# A nanobody against an HPr family phosphocarrier protein

The surface this nanobody covers is made of short helical stretches and neighbouring loops, where oily side chains lie among polar and charged ones. It belongs to an HPr family phosphocarrier protein from a Lentisphaerota bacterium. All structures and binding outcomes here are computed, not measured.

Target sequence: MCFLREAVFLITEVKILNRLGLHARPAALVAQCAAKFEAAISLTAQSGEAADAKSILSLLMLGAPCGSVLTLEAQGCDEAEALQVLSGLFAGKFDED

Starting nanobody: QVQLQESGGGLVQPGGSLRLSCAASGSSISDYIVGWYRQAPGKQREPVAISLSPDGLEYAEPVKGRFTISRDNAQNKVYLQMNSLKPEDTAVYYCWLSHRRSPYSSWGQGTQVTVSS

Backbone model:
Amino acid sequence: MCFLREAVFLITEVKILNRLGLHARPAALVAQCAAKFEAAISLTAQSGEAADAKSILSLLMLGAPCGSVLTLEAQGCDEAEALQVLSGLFAGKFDED
Amino acid sequence: QVQLQESGGGLVQPGGSLRLSCAASGSSISDYIVGWYRQAPGKQREPVAISLSPDGLEYAEPVKGRFTISRDNAQNKVYLQMNSLKPEDTAVYYCWLSHRRSPYSSWGQGTQVTVSS
């Protein structure tokens, strides 16, 4: 149950730390994890290109290499947990390296 | 390295069907995420279908319900069944794979699909 919220979203910065970048395996991990949350979740590259974090195809189109900085946004009842869990995937290098 | 060769493209009338095939050599596709991309004239290459084996199929919205990706790991092949084809599906279709643990990916040479009366 969501308590009172203004029409805002949570946003944080994540960095691609694994040597291989946001290739198909990390994209699948992000999408599968994001799908567990009710919140709408997106990743935006510094170029302005945005991806639906629940879509493997959308994430692959970003093609973010190691060292890329992305904006992670979530809006919904579970937005805070979504950002925390997803940021953990990035920080943990998707269990690569 | 993995080499990919597509076949099965051609000219078909609107509403028709085609089955694309992609033969892989050099490594087993069971180690890879596989898929199909397409590129229409003057446009960027776009993903069409992905297989994450064993579960995990994703399709681009314009092709959902009409296209089916499948794979045969024993014969080392990937397929794309294309039904109810529309002129908007006209493109060069590329078989694609990506290693599960590396940035390695490989593309086929492409096969032309043309949907026209």

Numbering is sequential along each chain, with no antibody scheme. At the start, the binder's framework residue Pro47 and its CDR2 residues Ile50, Leu52 and Glu58 cover the target's Ser55, Ile56, Leu57 and Met61, while CDR3's Trp96 rests on the target's Ala24. Substitutions are always in the binder, and each mutant is compared with the working design, the best so far.

## CDR2 and the helix at the target's Ile56

What does proline in place of Glu58 do? The modelled interaction gets weaker. The glutamate hydrogen-bonds to the target's Ser55 and the backbone of Ile56 and Leu57, and packs against all three. Proline's side chain cannot make those bonds, and no reliable pose emerges.

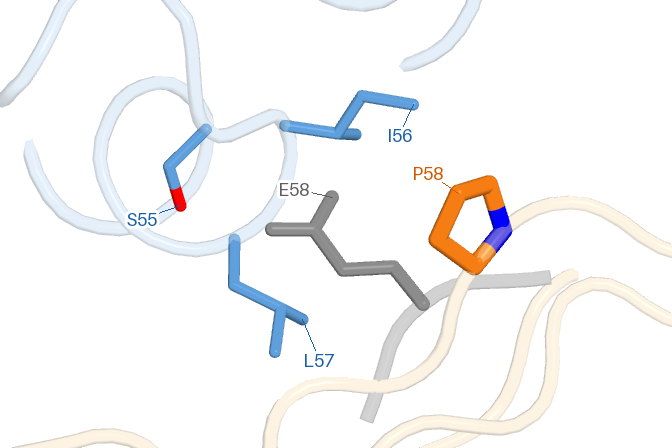
Proline in place of Glu58 beside Ser55, Ile56 and Leu57, with the old side chain gray, the new one orange and target residues blue. The close-ups each come from a single predicted structure, whose polar contacts are dashed; the text counts only contacts that most of the models share.

How about methionine in place of Leu52, aspartate in place of Arg100 and tyrosine in place of Pro103? A weaker binder is expected. Leu52 lies against the target's Ile56, while CDR3's Arg100 and Pro103 graze its Arg25 and Leu20. The mutant's placement is uncertain, and no single substitution can be blamed.

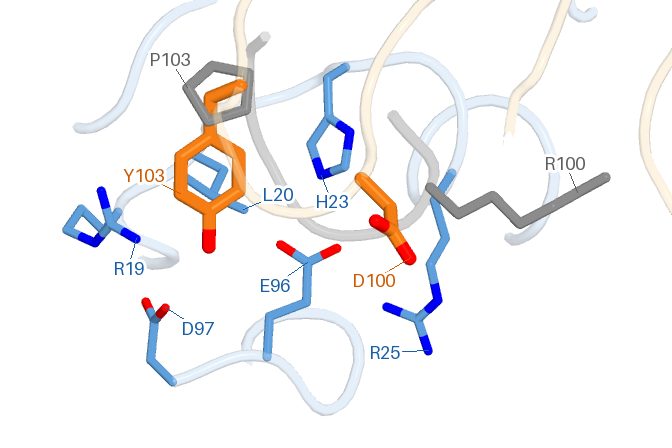
Tyrosine at 103 and aspartate at 100, overlaid on the earlier pose near the target's Leu20, His23 and Arg25.

What happens with glutamine in place of Glu58? The modelled interaction weakens, with no dependable pose. Glutamine has glutamate's length but lacks its charge. The target's Ile56 and Leu57 begin a helix, where exposed backbone NH groups probably favor a negatively charged partner.

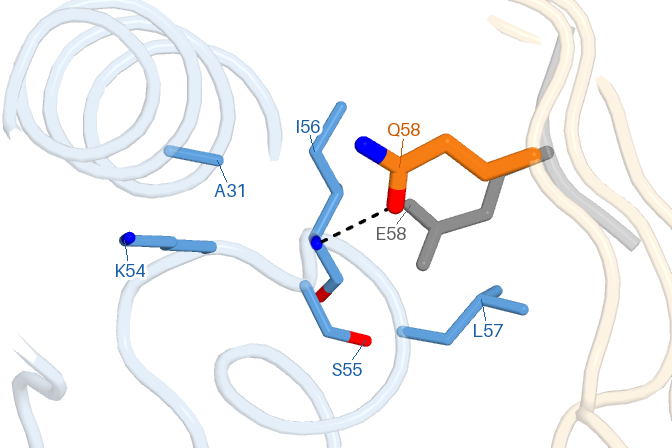
Glutamine in place of Glu58 near the target's Ser55, Ile56 and Leu57.

And isoleucine in place of Leu52? This mutant is expected to be a stronger binder and becomes the working design. Both side chains pack against the target's Ile56, so the contacts do not explain the gain.

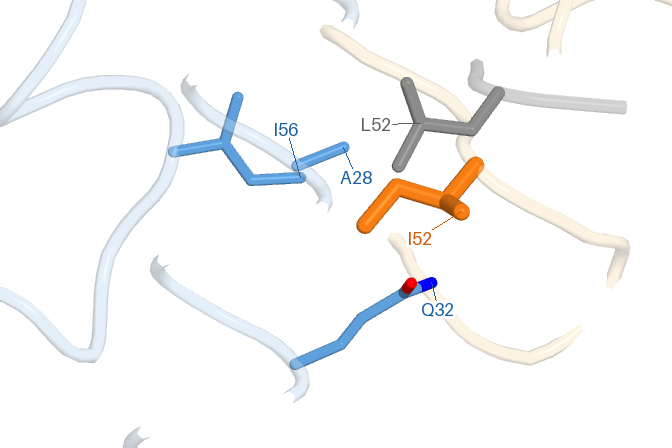
Isoleucine in place of Leu52 near the target's Ala28, Gln32 and Ile56.

## CDR2 and the loop beside the target's Arg25

What follows from aspartate in place of Glu58, tyrosine in place of Arg101 and serine in place of Pro103? The modelled interaction gets much weaker, and the pose is unresolved. Aspartate may be too short for glutamate's hydrogen bonds. However, Arg101's light touch on the target's Arg25 and Pro103's packing on its Leu20 are also at stake.

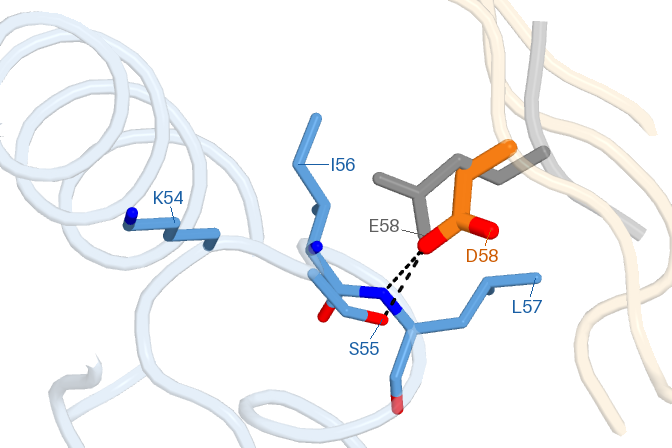
Aspartate in place of Glu58 beside the target's Lys54 to Leu57.

How does the design take tyrosine in place of Ile50, with aspartate in place of both Ser102 and Pro103? It is expected to bind far more weakly and has no credible pose. Ile50 packs on the target's Leu57, Ser102 brushes its Arg25, and Pro103 meets its Leu20. Crowding at 50 or charge beside that leucine could each be responsible.

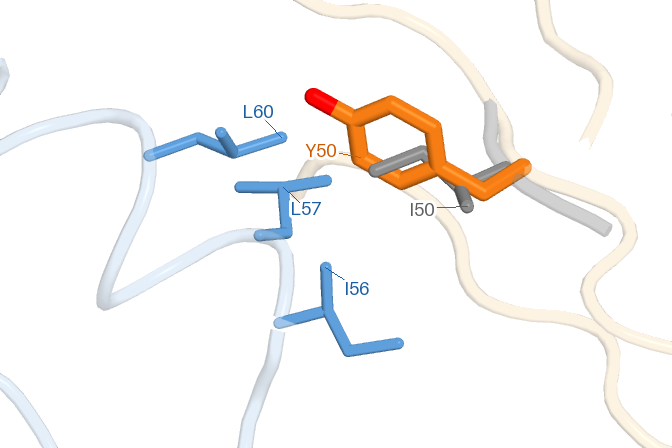
Tyrosine in place of Ile50, overlaid on the earlier pose by the target's Ile56, Leu57 and Leu60.

What about aspartate in place of Glu58, valine in place of Arg100 and leucine in place of Arg101? Predicted binding falls sharply, leaving no trustworthy pose. In the working design, Arg100 makes a backbone hydrogen bond with the target's Arg25, which Arg101 skims. The shorter acid at 58 is again a suspect, though it is not tested alone.

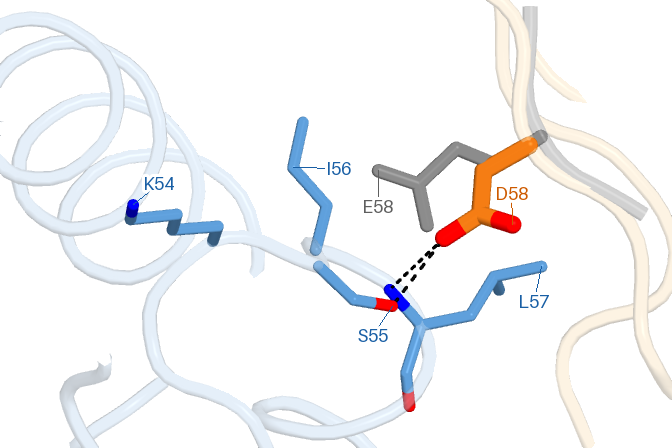
Aspartate at position 58 with the target's Ser55, Ile56 and Leu57.

What comes of tyrosine in place of Ile52, histidine in place of Gly56 and threonine in place of Ser102? The modelled interaction gets stronger, and all three are carried forward. Tyrosine keeps the contact with the target's Ile56, extends to Ala28 and Gln32, and hydrogen-bonds to Gln32. The histidine newly grazes that same Ile56, while threonine, like serine, only brushes the target's Arg25. The binder's Pro47 also reaches the target's Leu60, and Arg101 gains a backbone hydrogen bond with Arg25. Credit belongs to the set.

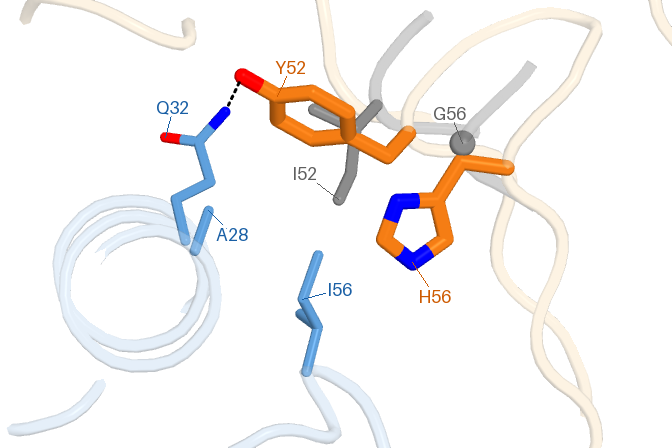
Tyrosine at 52 and histidine at 56 near the target's Ala28, Gln32 and Ile56.

## Binder positions 58, 103 and 52 and their surroundings

How does leucine in place of Glu58 fare? A much weaker binder is expected, with no settled pose. Leucine could pack against the target's Ile56 and Leu57, but offers no hydrogen bonds to their backbone or to Ser55, suggesting that oily contact is not enough here.

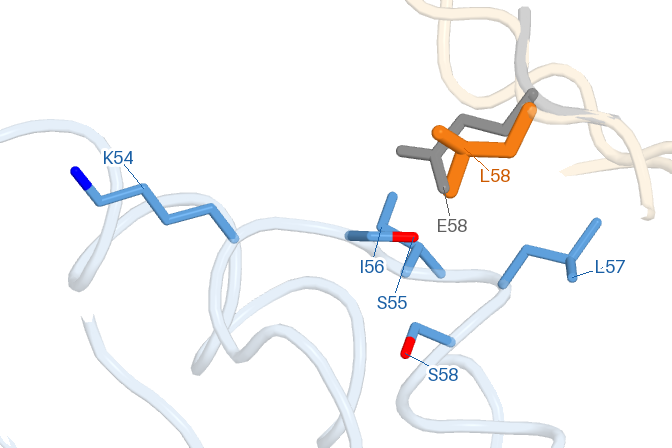
Leucine in place of Glu58, overlaid on the earlier pose along the target's Lys54 to Ser58.

What does glutamine in place of Pro103 bring? The modelled interaction gets far weaker. Proline now lies against the target's Glu96, whereas the mutant cannot be placed reliably. A long, flexible side chain may suit this part of CDR3 poorly.

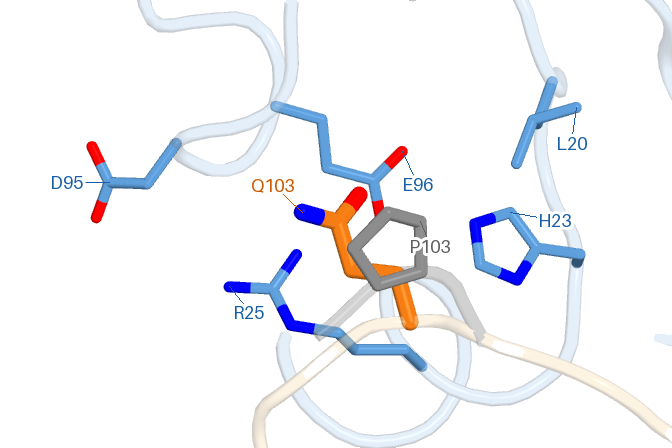
Glutamine in place of Pro103, overlaid on the earlier pose near the target's Leu20, His23 and Glu96.

What is the effect of leucine in place of Tyr52? The modelled interaction stays about the same, so tyrosine remains. Leucine still packs on the target's Gln32 and Ile56, but loses Ala28 and the hydrogen bond, and the binder's Pro47 leaves the target's Leu60. These extra contacts apparently contribute little.

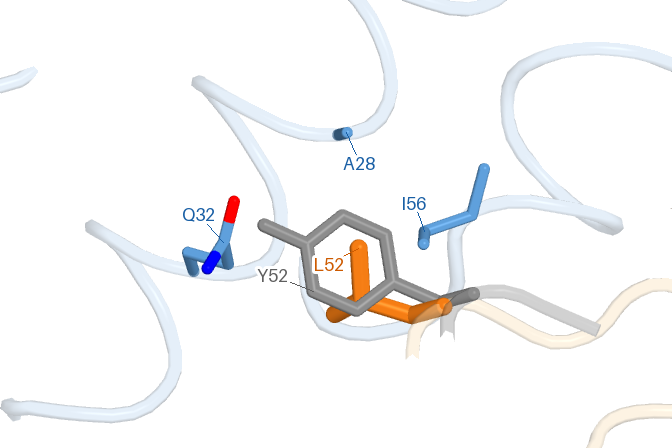
Leucine in place of Tyr52 near the target's Ala28, Gln32 and Ile56.

What about leucine in place of Ile33, asparagine in place of Glu58 and tyrosine in place of His99? The mutant is expected to be a far weaker binder and lacks a convincing pose. CDR1's Ile33 packs on the target's Ala24, and CDR3's His99 just reaches its Arg25. Glu58's hydrogen bonds are at risk too, so the cause is ambiguous.

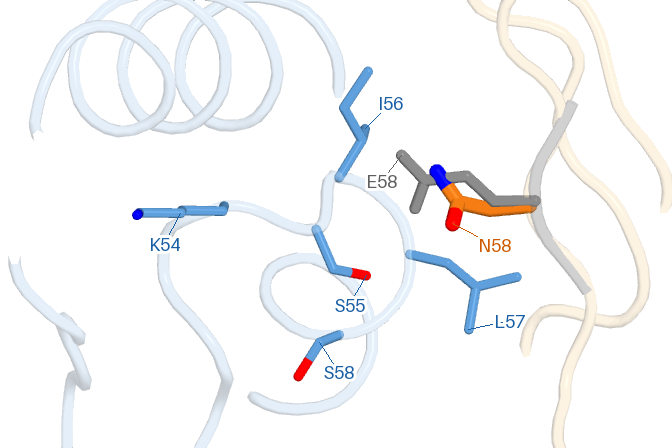
Asparagine in place of Glu58, overlaid on the earlier pose beside the target's Ser55, Ile56 and Leu57.

And asparagine in place of Glu58 on its own? Again the modelled interaction is much weaker, without a reliable pose. Shorter and uncharged, asparagine probably cannot maintain the bonds around the target's Ser55. It alone could account for the previous mutant's loss.

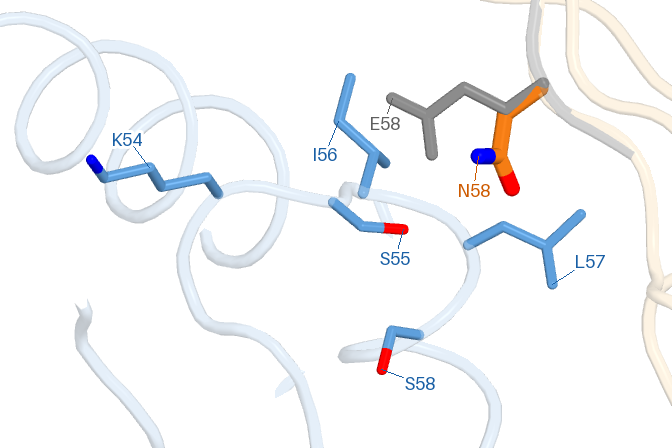
Asparagine alone at 58, overlaid on the earlier pose along the target's Lys54 to Ser58.

What does threonine in place of Pro103 do? The modelled interaction strengthens, and this becomes the working design. Threonine keeps proline's contact with the target's Glu96 and adds packing on Leu20 and His23. Its compact, branched shape may fit where glutamine's does not.

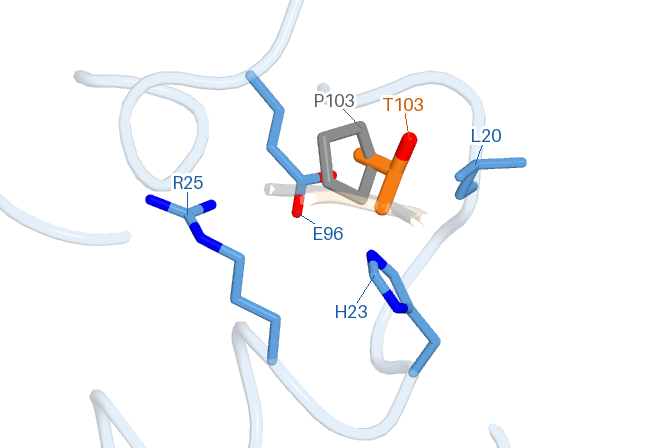
Threonine in place of Pro103 near the target's Leu20, His23, Arg25 and Glu96.

## The hydrophobic patch and the periphery

What results from leucine in place of Ile50, proline in place of Tyr52 and leucine in place of Tyr59? A weaker binder is expected. Leu50 keeps the target's Ile56 and Leu57 and adds Leu60, while position 59 still only skims Leu57. Proline retains Ile56 but gives up Ala28 and the bond to Gln32. It might also strain CDR2, though its effect is not isolated.

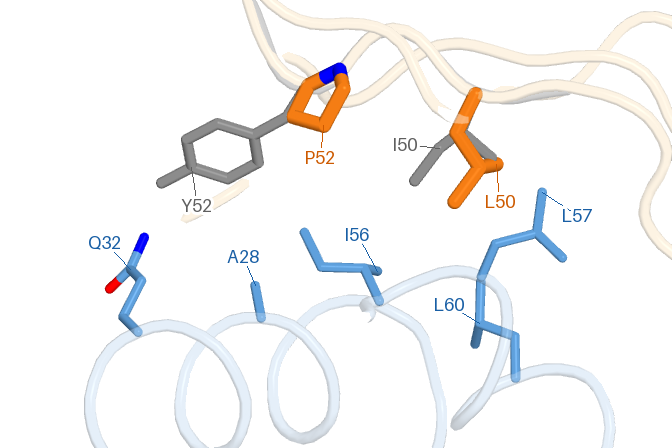
Leucine at 50 and proline at 52 near the target's Ala28, Gln32, Ile56, Leu57 and Leu60.

How about leucine in place of Asp31, aspartate in place of Ser53 and glutamate in place of Ser105? The modelled interaction gets stronger, and all three are kept. These positions, in CDR1, CDR2 and CDR3 respectively, have no steady target contact before or after, and the binder's Ile33 loses its packing on the target's Ala24. The contacts leave this gain unexplained.

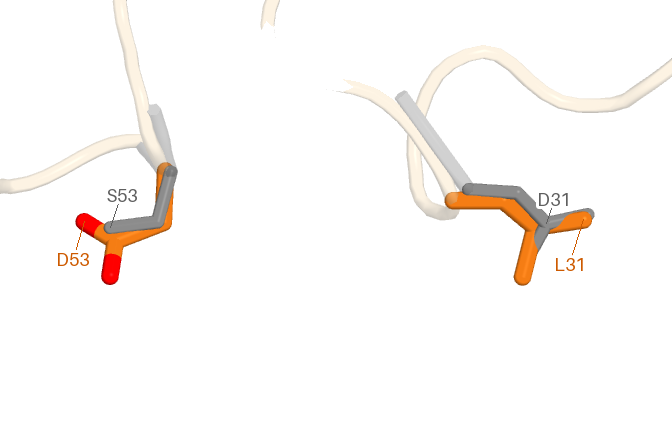
Leucine at 31 and aspartate at 53, with no target residue close enough to draw.

What happens with threonine in place of Ile50? The mutant is expected to be a much weaker binder. Isoleucine packs on the target's Ile56 and Leu57, whereas the smaller, more polar threonine only grazes Leu57 and Leu60. Ile33 regains the target's Ala24 and Glu105 hydrogen-bonds to its His23, but these apparently cannot offset the lost hydrophobic packing.

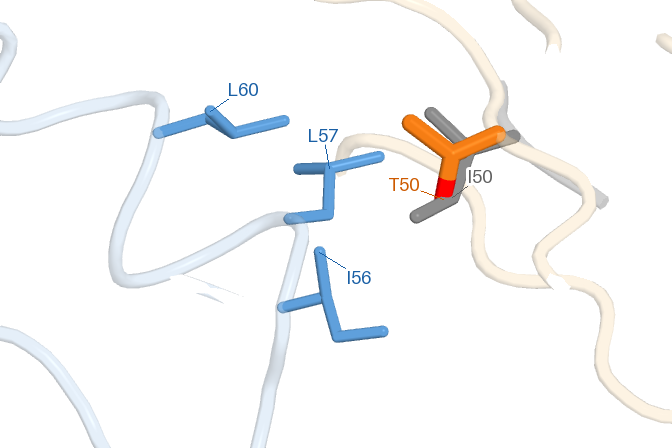
Threonine in place of Ile50 near the target's Ile56, Leu57 and Leu60.

## What this surface wants

The best design carries Leu31, Tyr52, Asp53, His56, Thr102, Thr103 and Glu105. It is expected to be a far stronger binder than the starting nanobody, and its interface is modelled with confidence.

Its sequence: QVQLQESGGGLVQPGGSLRLSCAASGSSISLYIVGWYRQAPGKQREPVAISYDPDHLEYAEPVKGRFTISRDNAQNKVYLQMNSLKPEDTAVYYCWLSHRRTTYESWGQGTQVTVSS

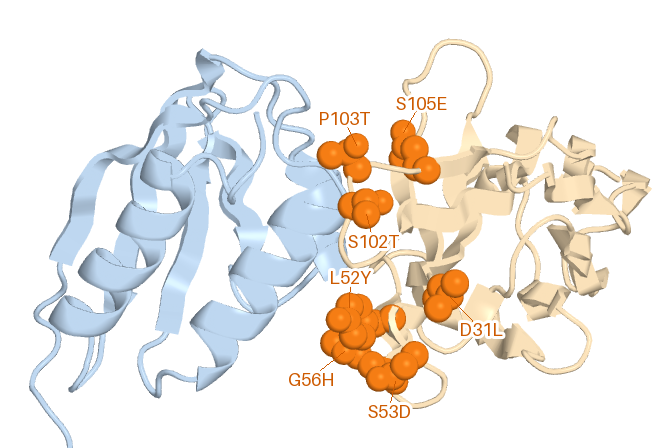
The final complex, with the target pale blue, the binder pale orange and side chains that differ from the start as orange spheres.

The predictions favor glutamate at binder position 58, where both reach and charge seem to matter for bonding to the target's Ser55 and the adjoining backbone. They favor hydrophobic cover for the target's Ile56, Leu57, Leu60 and Met61, supplied by Ile50, Pro47 and position 52, where tyrosine and leucine do about equally well. In CDR3, they favor compact threonine at 103 against the target's Leu20 and His23. Trp96 on the target's Ala24 and Arg101's backbone bond with its Arg25 complete the interface, though neither is tested alone. The changes to avoid, by these predictions, are replacing Glu58, putting a small polar residue like threonine at 50, and putting glutamine at 103.